Researcher: The target is an acyl carrier protein from Phyllobacteriaceae, or possibly one domain of it. Its site is a mostly helical surface, paired here with a 68-residue minibinder.

Target sequence: MRNNTAHTHLDDSVSAVRQMVADILLMPVERVDCHCELAQLPDWDSIVHLTLLMVIEERTGTELDIRKLKSTSSVAEVARMLDRPAATLH

Starting binder: MFSRELEEERQALQEELEKYIRRIRKALKEVRKNNGNPKRMFEIIREMRKEIKEEHPELAEFLDELLS

How do they meet?

Modeller: Binder helix 1 lies against target Leu50 and Met54, with salt bridges to Glu57 and Glu58. Helix 2 reaches target Asp23, Asp45 and Ile47, and helix 3 covers target Ser46 and His49. Every structure, gain, loss and tie here is computed rather than measured.

Researcher: Each step builds on the best design so far, the incumbent. Would M41V outcompete the starting binder?

Modeller: Plausibly not; they are predicted to be evenly matched. Valine loses methionine's contacts with target Asp23 and Ile24, but binder Phe42 picks up both, perhaps compensating.

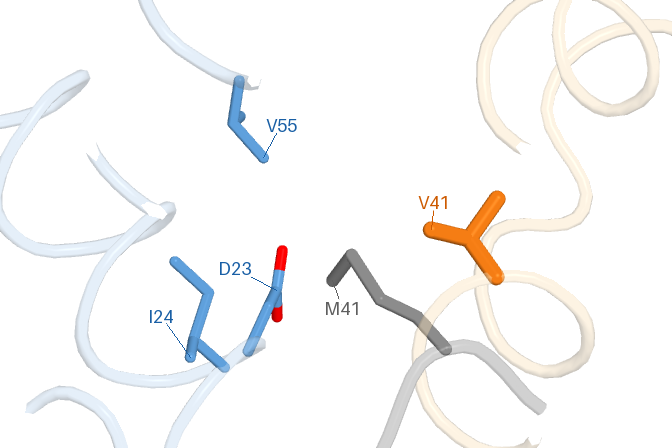
M41V, with the old side chain gray, the new one orange, and target Asp23, Ile24 and Val55 blue. In every panel, a dashed line is a polar contact in that particular model; the description keeps to bonds found in a majority of the models.

Researcher: Hypothetically, would I24V, P38K and R49F together make binding worse or better?

Modeller: Neither, by prediction. The binder shifts: its Val24 keeps target Met54, its Lys38 pairs with target Asp23, and its Phe49 touches target Ile47 and Leu50, giving up the Asp45 salt bridge. Gains and losses may cancel.

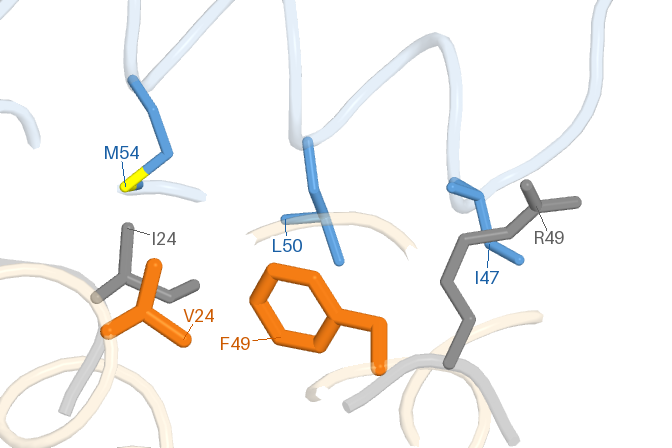
R49F and I24V near target Ile47, Leu50 and Met54, with the old binder overlaid on the new pose.

Researcher: Estimate whether I24N with R25Y and K29H improves, impairs or maintains binding.

Modeller: It likely impairs it greatly, and no reliable placement is predicted. Binder Ile24 and Arg25 had covered target Met54, with the arginine also bridging to target Glu57. Losing these could matter, but no change is isolated.

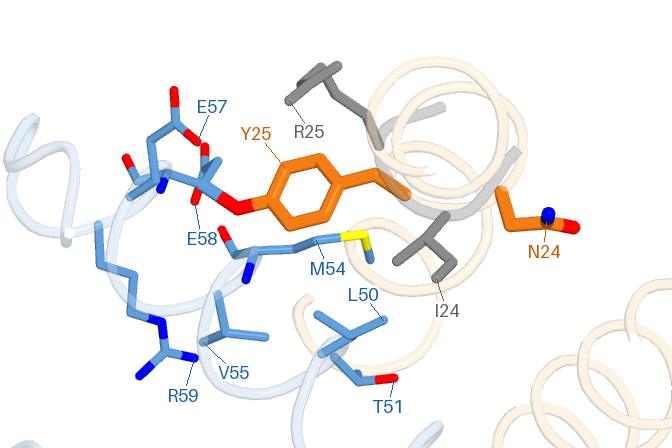
R25Y and I24N near target Leu50, Met54 and Glu57.

Researcher: Does L67M strengthen the binder's hold?

Modeller: No, predicted binding stays roughly where it was. In helix 3, methionine keeps target Ser46 and His49 and trades Ile66 for Leu50, apparently an even hydrophobic exchange.

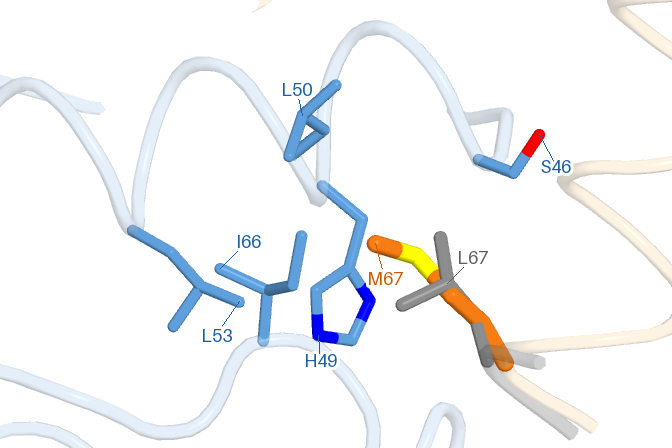
L67M near target Ser46, His49, Leu50 and Ile66.

Researcher: Would I52L outcompete the incumbent?

Modeller: No, it is predicted to lose. Binder Ile52, in helix 2, rested against target Ile47, and with leucine the placement becomes uncertain. The two are equal in size, so branching may matter.

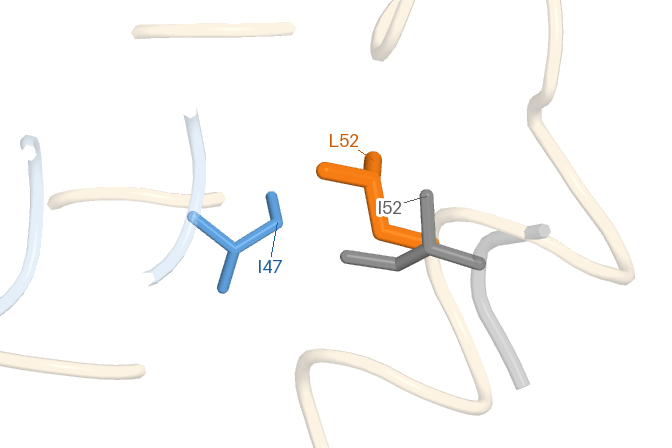
I52L near target Ile47.

Researcher: Would K39L make binding worse or better?

Modeller: Neither, as modelled. Both side chains only graze target Leu26 from helix 2, so the added hydrophobic surface probably goes unused.

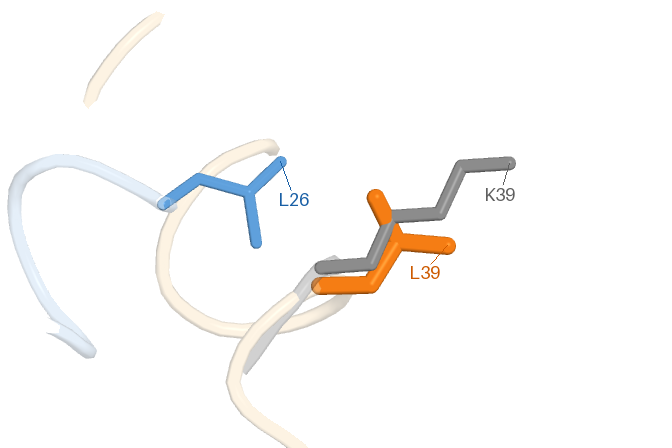
K39L near target Leu26.

Researcher: What is your estimate for L17V, D64E and L67Q together?

Modeller: They are expected to impair binding, and the placement is uncertain. Binder Asp64 had hydrogen-bonded to target Ser46, while binder Leu67 lay against target His49 and Ile66. Polar glutamine may suit that patch poorly, though any of the three could contribute.

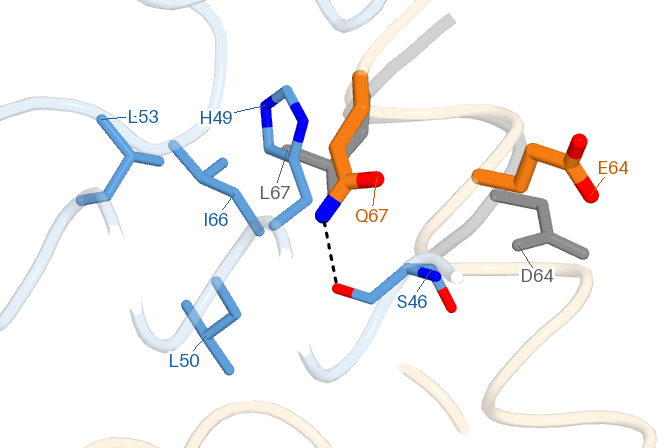
L67Q and D64E near target Ser46, His49 and Ile66.

Researcher: Do L17Y, L63Y and L66M strengthen the hold?

Modeller: No, predicted binding gets far weaker, with no dependable arrangement. Binder Leu63 had sat against target Ser46 and Ile47; the other two leucines made little contact. The tyrosines might crowd the interface or the binder's own core.

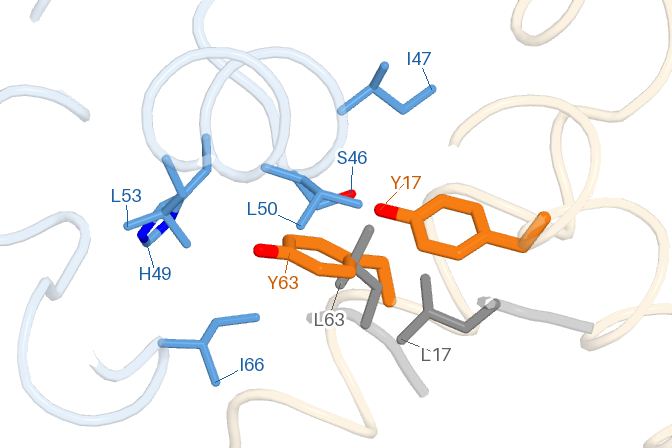
L63Y and L17Y near target Ser46, Ile47 and Leu50.

Researcher: Would R49F alone outcompete the incumbent?

Modeller: Yes, it is predicted to, and it replaces the starting design. This helix 2 position gives up target Asp45 and Val48 but keeps Ile47, a natural partner for an aromatic ring. The binder shifts, bringing its Leu17 to target Ile66 and its Arg25 to target Glu63, which may explain the gain. Earlier, I24V and P38K may have masked it.

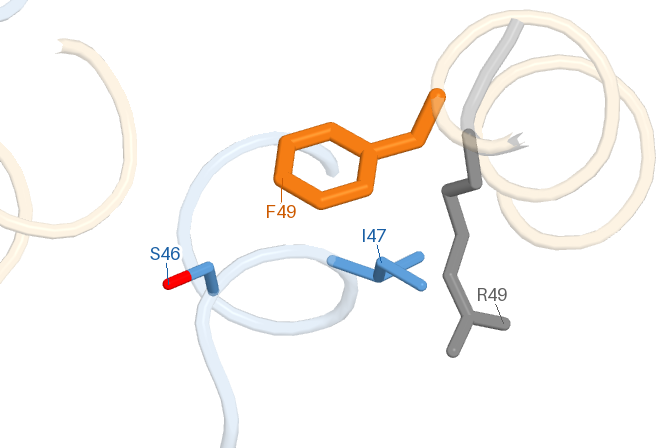
R49F near target Ser46 and Ile47, with the old binder overlaid on the new pose.

Researcher: Hypothetically, is R25K worse or better?

Modeller: Worse, by prediction. Lysine keeps the salt bridges to target Glu57 and Glu63 but loses the hydrogen bond to the Leu64 backbone. Arginine's broader charged group seems to offer more than charge alone.

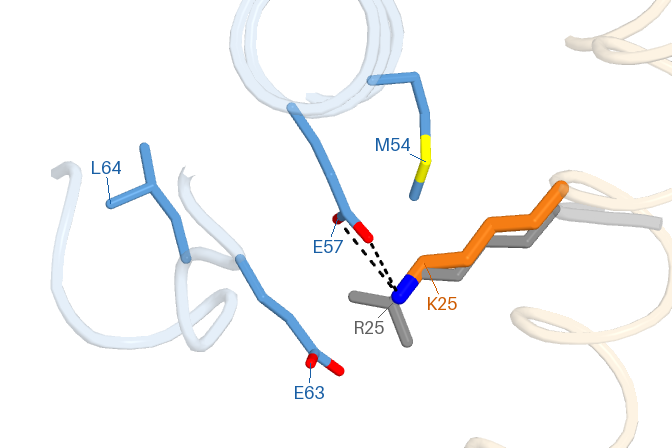
R25K near target Met54, Glu57, Glu63 and Leu64.

Researcher: Estimate the effect of Q14M.

Modeller: It is expected to improve binding and is carried forward. Both residues only brush target Arg67 from helix 1. Binder Arg25 gains contact with target Met54, but the contacts leave the improvement largely unexplained.

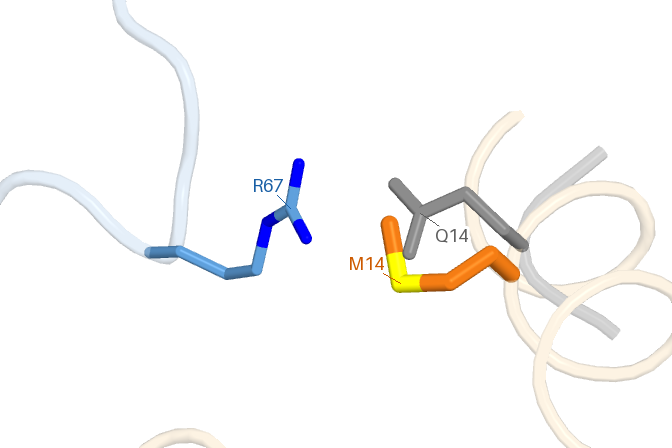
Q14M near target Arg67.

Researcher: Do E54R, D64E and L67F strengthen the hold?

Modeller: Yes, predicted binding strengthens, and all three are kept. Binder Phe67 retains target Ser46 and His49 and adds Leu50 and Leu53, while the backbone of binder Leu66 hydrogen-bonds to target Lys70. Binder Glu64 loses the hydrogen bond to target Ser46, and binder Arg54 has no lasting contact. The ring plausibly helps, but this step cannot assign credit.

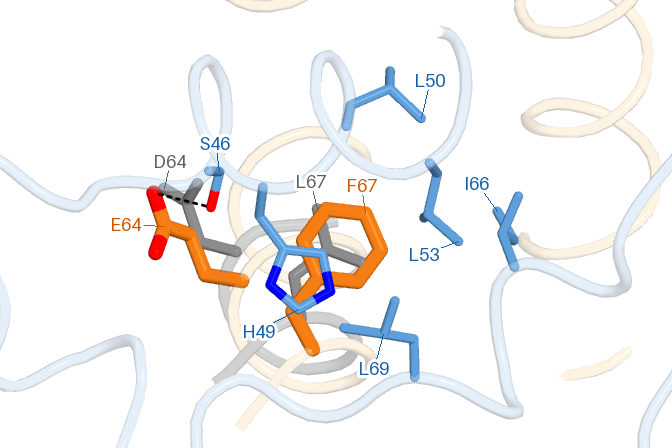
L67F and D64E near target Ser46, His49, Leu50 and Leu53.

Researcher: Would L66Q outcompete the incumbent?

Modeller: No, it is expected to lose. Glutamine hydrogen-bonds through its backbone to target Ser71 instead of Lys70 and loses leucine's packing against target Arg67. Binder Phe67 also leaves target Leu53, so leucine may help seat this end of helix 3.

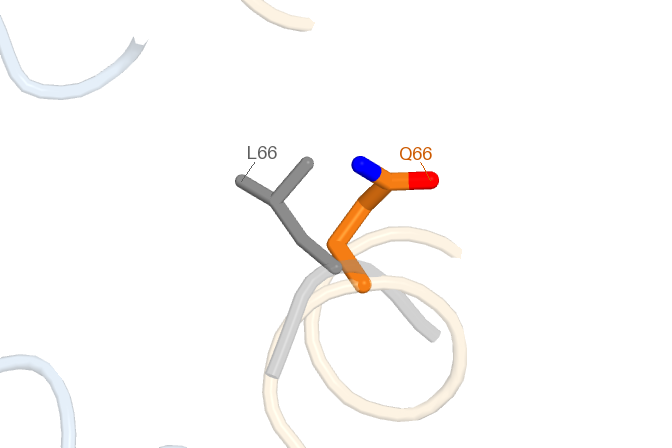
L66Q, with the old binder overlaid on the new pose.

Researcher: Would R25L make binding worse or better?

Modeller: Far worse, as modelled. Leucine touches target Leu53 and Met54, but cannot replace arginine's polar links to Glu57, Glu63 and Leu64. The binder shifts, and its Leu17, Ile21 and Ile24 lose contacts, suggesting that arginine anchors helix 1.

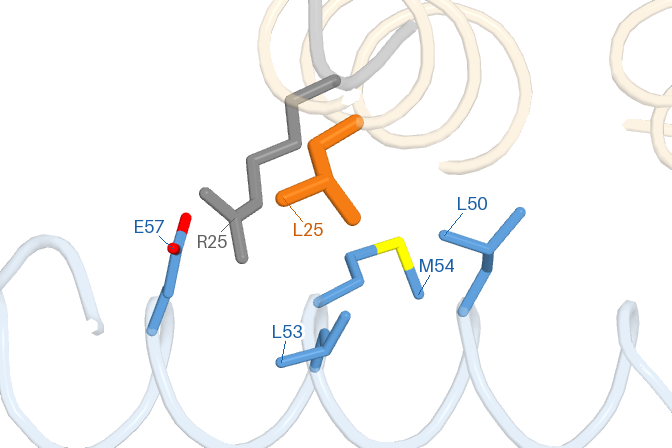
R25L near target Leu53, Met54 and Glu57, with the old binder overlaid on the new pose.

Researcher: Estimate the effect of P38K, R46M and S68A together.

Modeller: They are predicted to impair binding. Binder Lys38 trades proline's packing against target Asp23 and Val55 for a salt bridge to Asp23, while binder Met46 keeps target Ile47. The bridge may not repay the lost packing, but the changes are confounded.

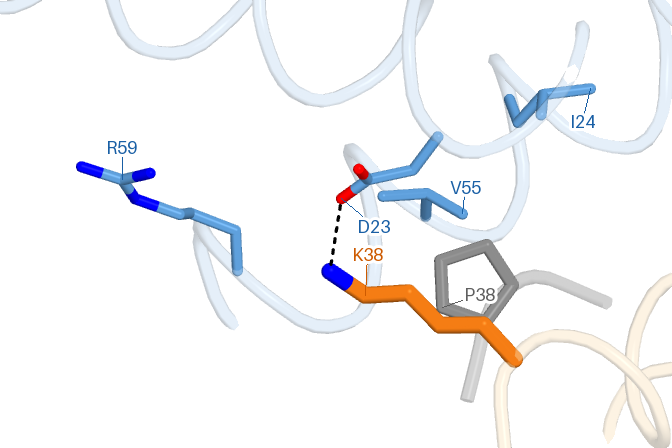
P38K near target Asp23 and Val55.

Researcher: Does S68A alone strengthen the hold?

Modeller: No, predicted binding stays about level, so serine remains. Either terminal residue only skims target Lys70 and Ser71. That points to P38K, R46M or both for the previous loss.

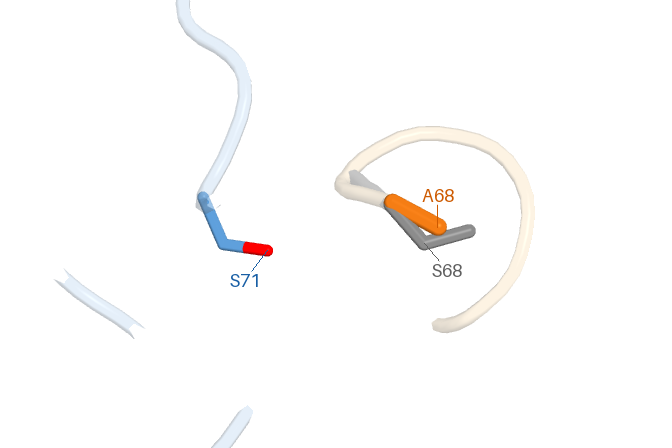
S68A near target Ser71.

Researcher: Would F67E outcompete the incumbent?

Modeller: No, it is predicted to lose. Glutamate gains a hydrogen bond to target Ser46 but abandons Leu50 and Leu53. Those leucines presumably favor a nonpolar ring over a charge.

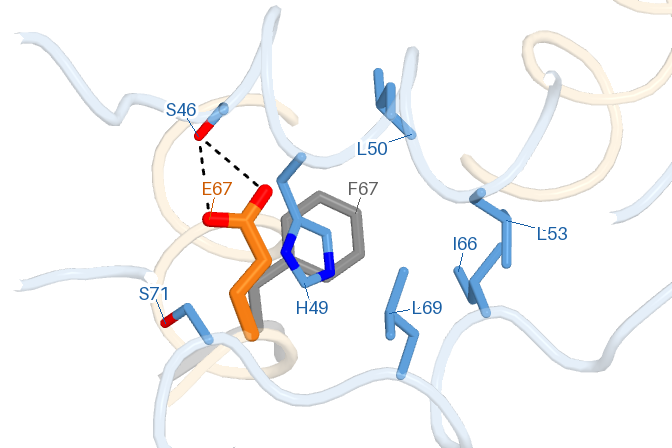
F67E near target Ser46, His49, Leu50 and Leu53.

Researcher: Hypothetically, would R32E, L63V and E64W make binding worse or better?

Modeller: Far worse, by prediction, with no trustworthy placement. Binder Arg32 had paired with target Glu58, which glutamate could repel. The other two positions made little contact but might affect helix 3, so the cause stays unresolved.

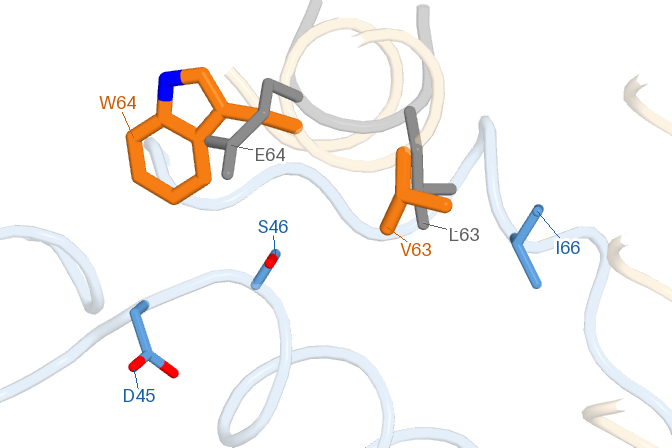
E64W and L63V near target Asp45, Ser46 and Ile66.

Researcher: Which design is best overall?

Modeller: The one carrying Q14M, R49F, E54R, D64E and L67F. It is predicted to bind far better than the start, with a confidently modelled interface.

Final sequence: MFSRELEEERQALMEELEKYIRRIRKALKEVRKNNGNPKRMFEIIREMFKEIKREHPELAEFLEELFS

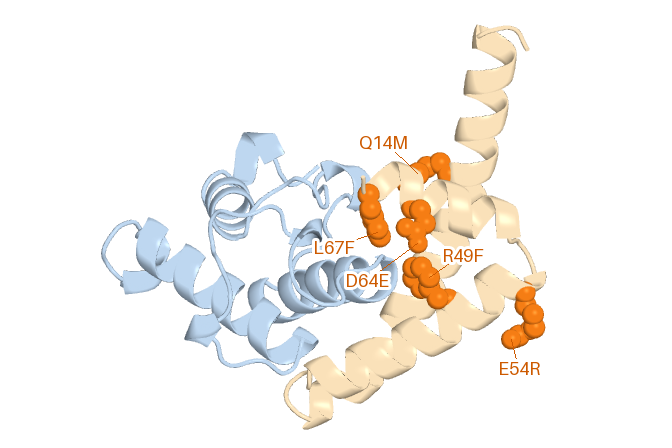
The final complex, with the target pale blue, the binder pale orange, and side chains that differ from the start as orange spheres.

Researcher: What does this target want from a binder?

Modeller: The predictions favor a hydrophobic center with charged partners at its edge. Binder Phe49 and Phe67 cover the target patch around Ile47, His49, Leu50 and Leu53. Binder Ile21, Ile24, Leu28, Met41, Phe42 and Ile45 extend that nonpolar cover along the target helix to Val55. In the final model, binder Met14, Leu17 and Leu66 lie against target Ile66 or Arg67.

At the edge, they favor arginine at binder position 25, reaching target Glu57, Glu63 and the Leu64 backbone, and less certainly at position 32, opposite target Glu58. They disfavor lysine or leucine at binder position 25, polar replacements at 66 and 67, and, in the starting design, leucine at 52. Even a conservative change can cost predicted binding when it alters shape or hydrogen bonding.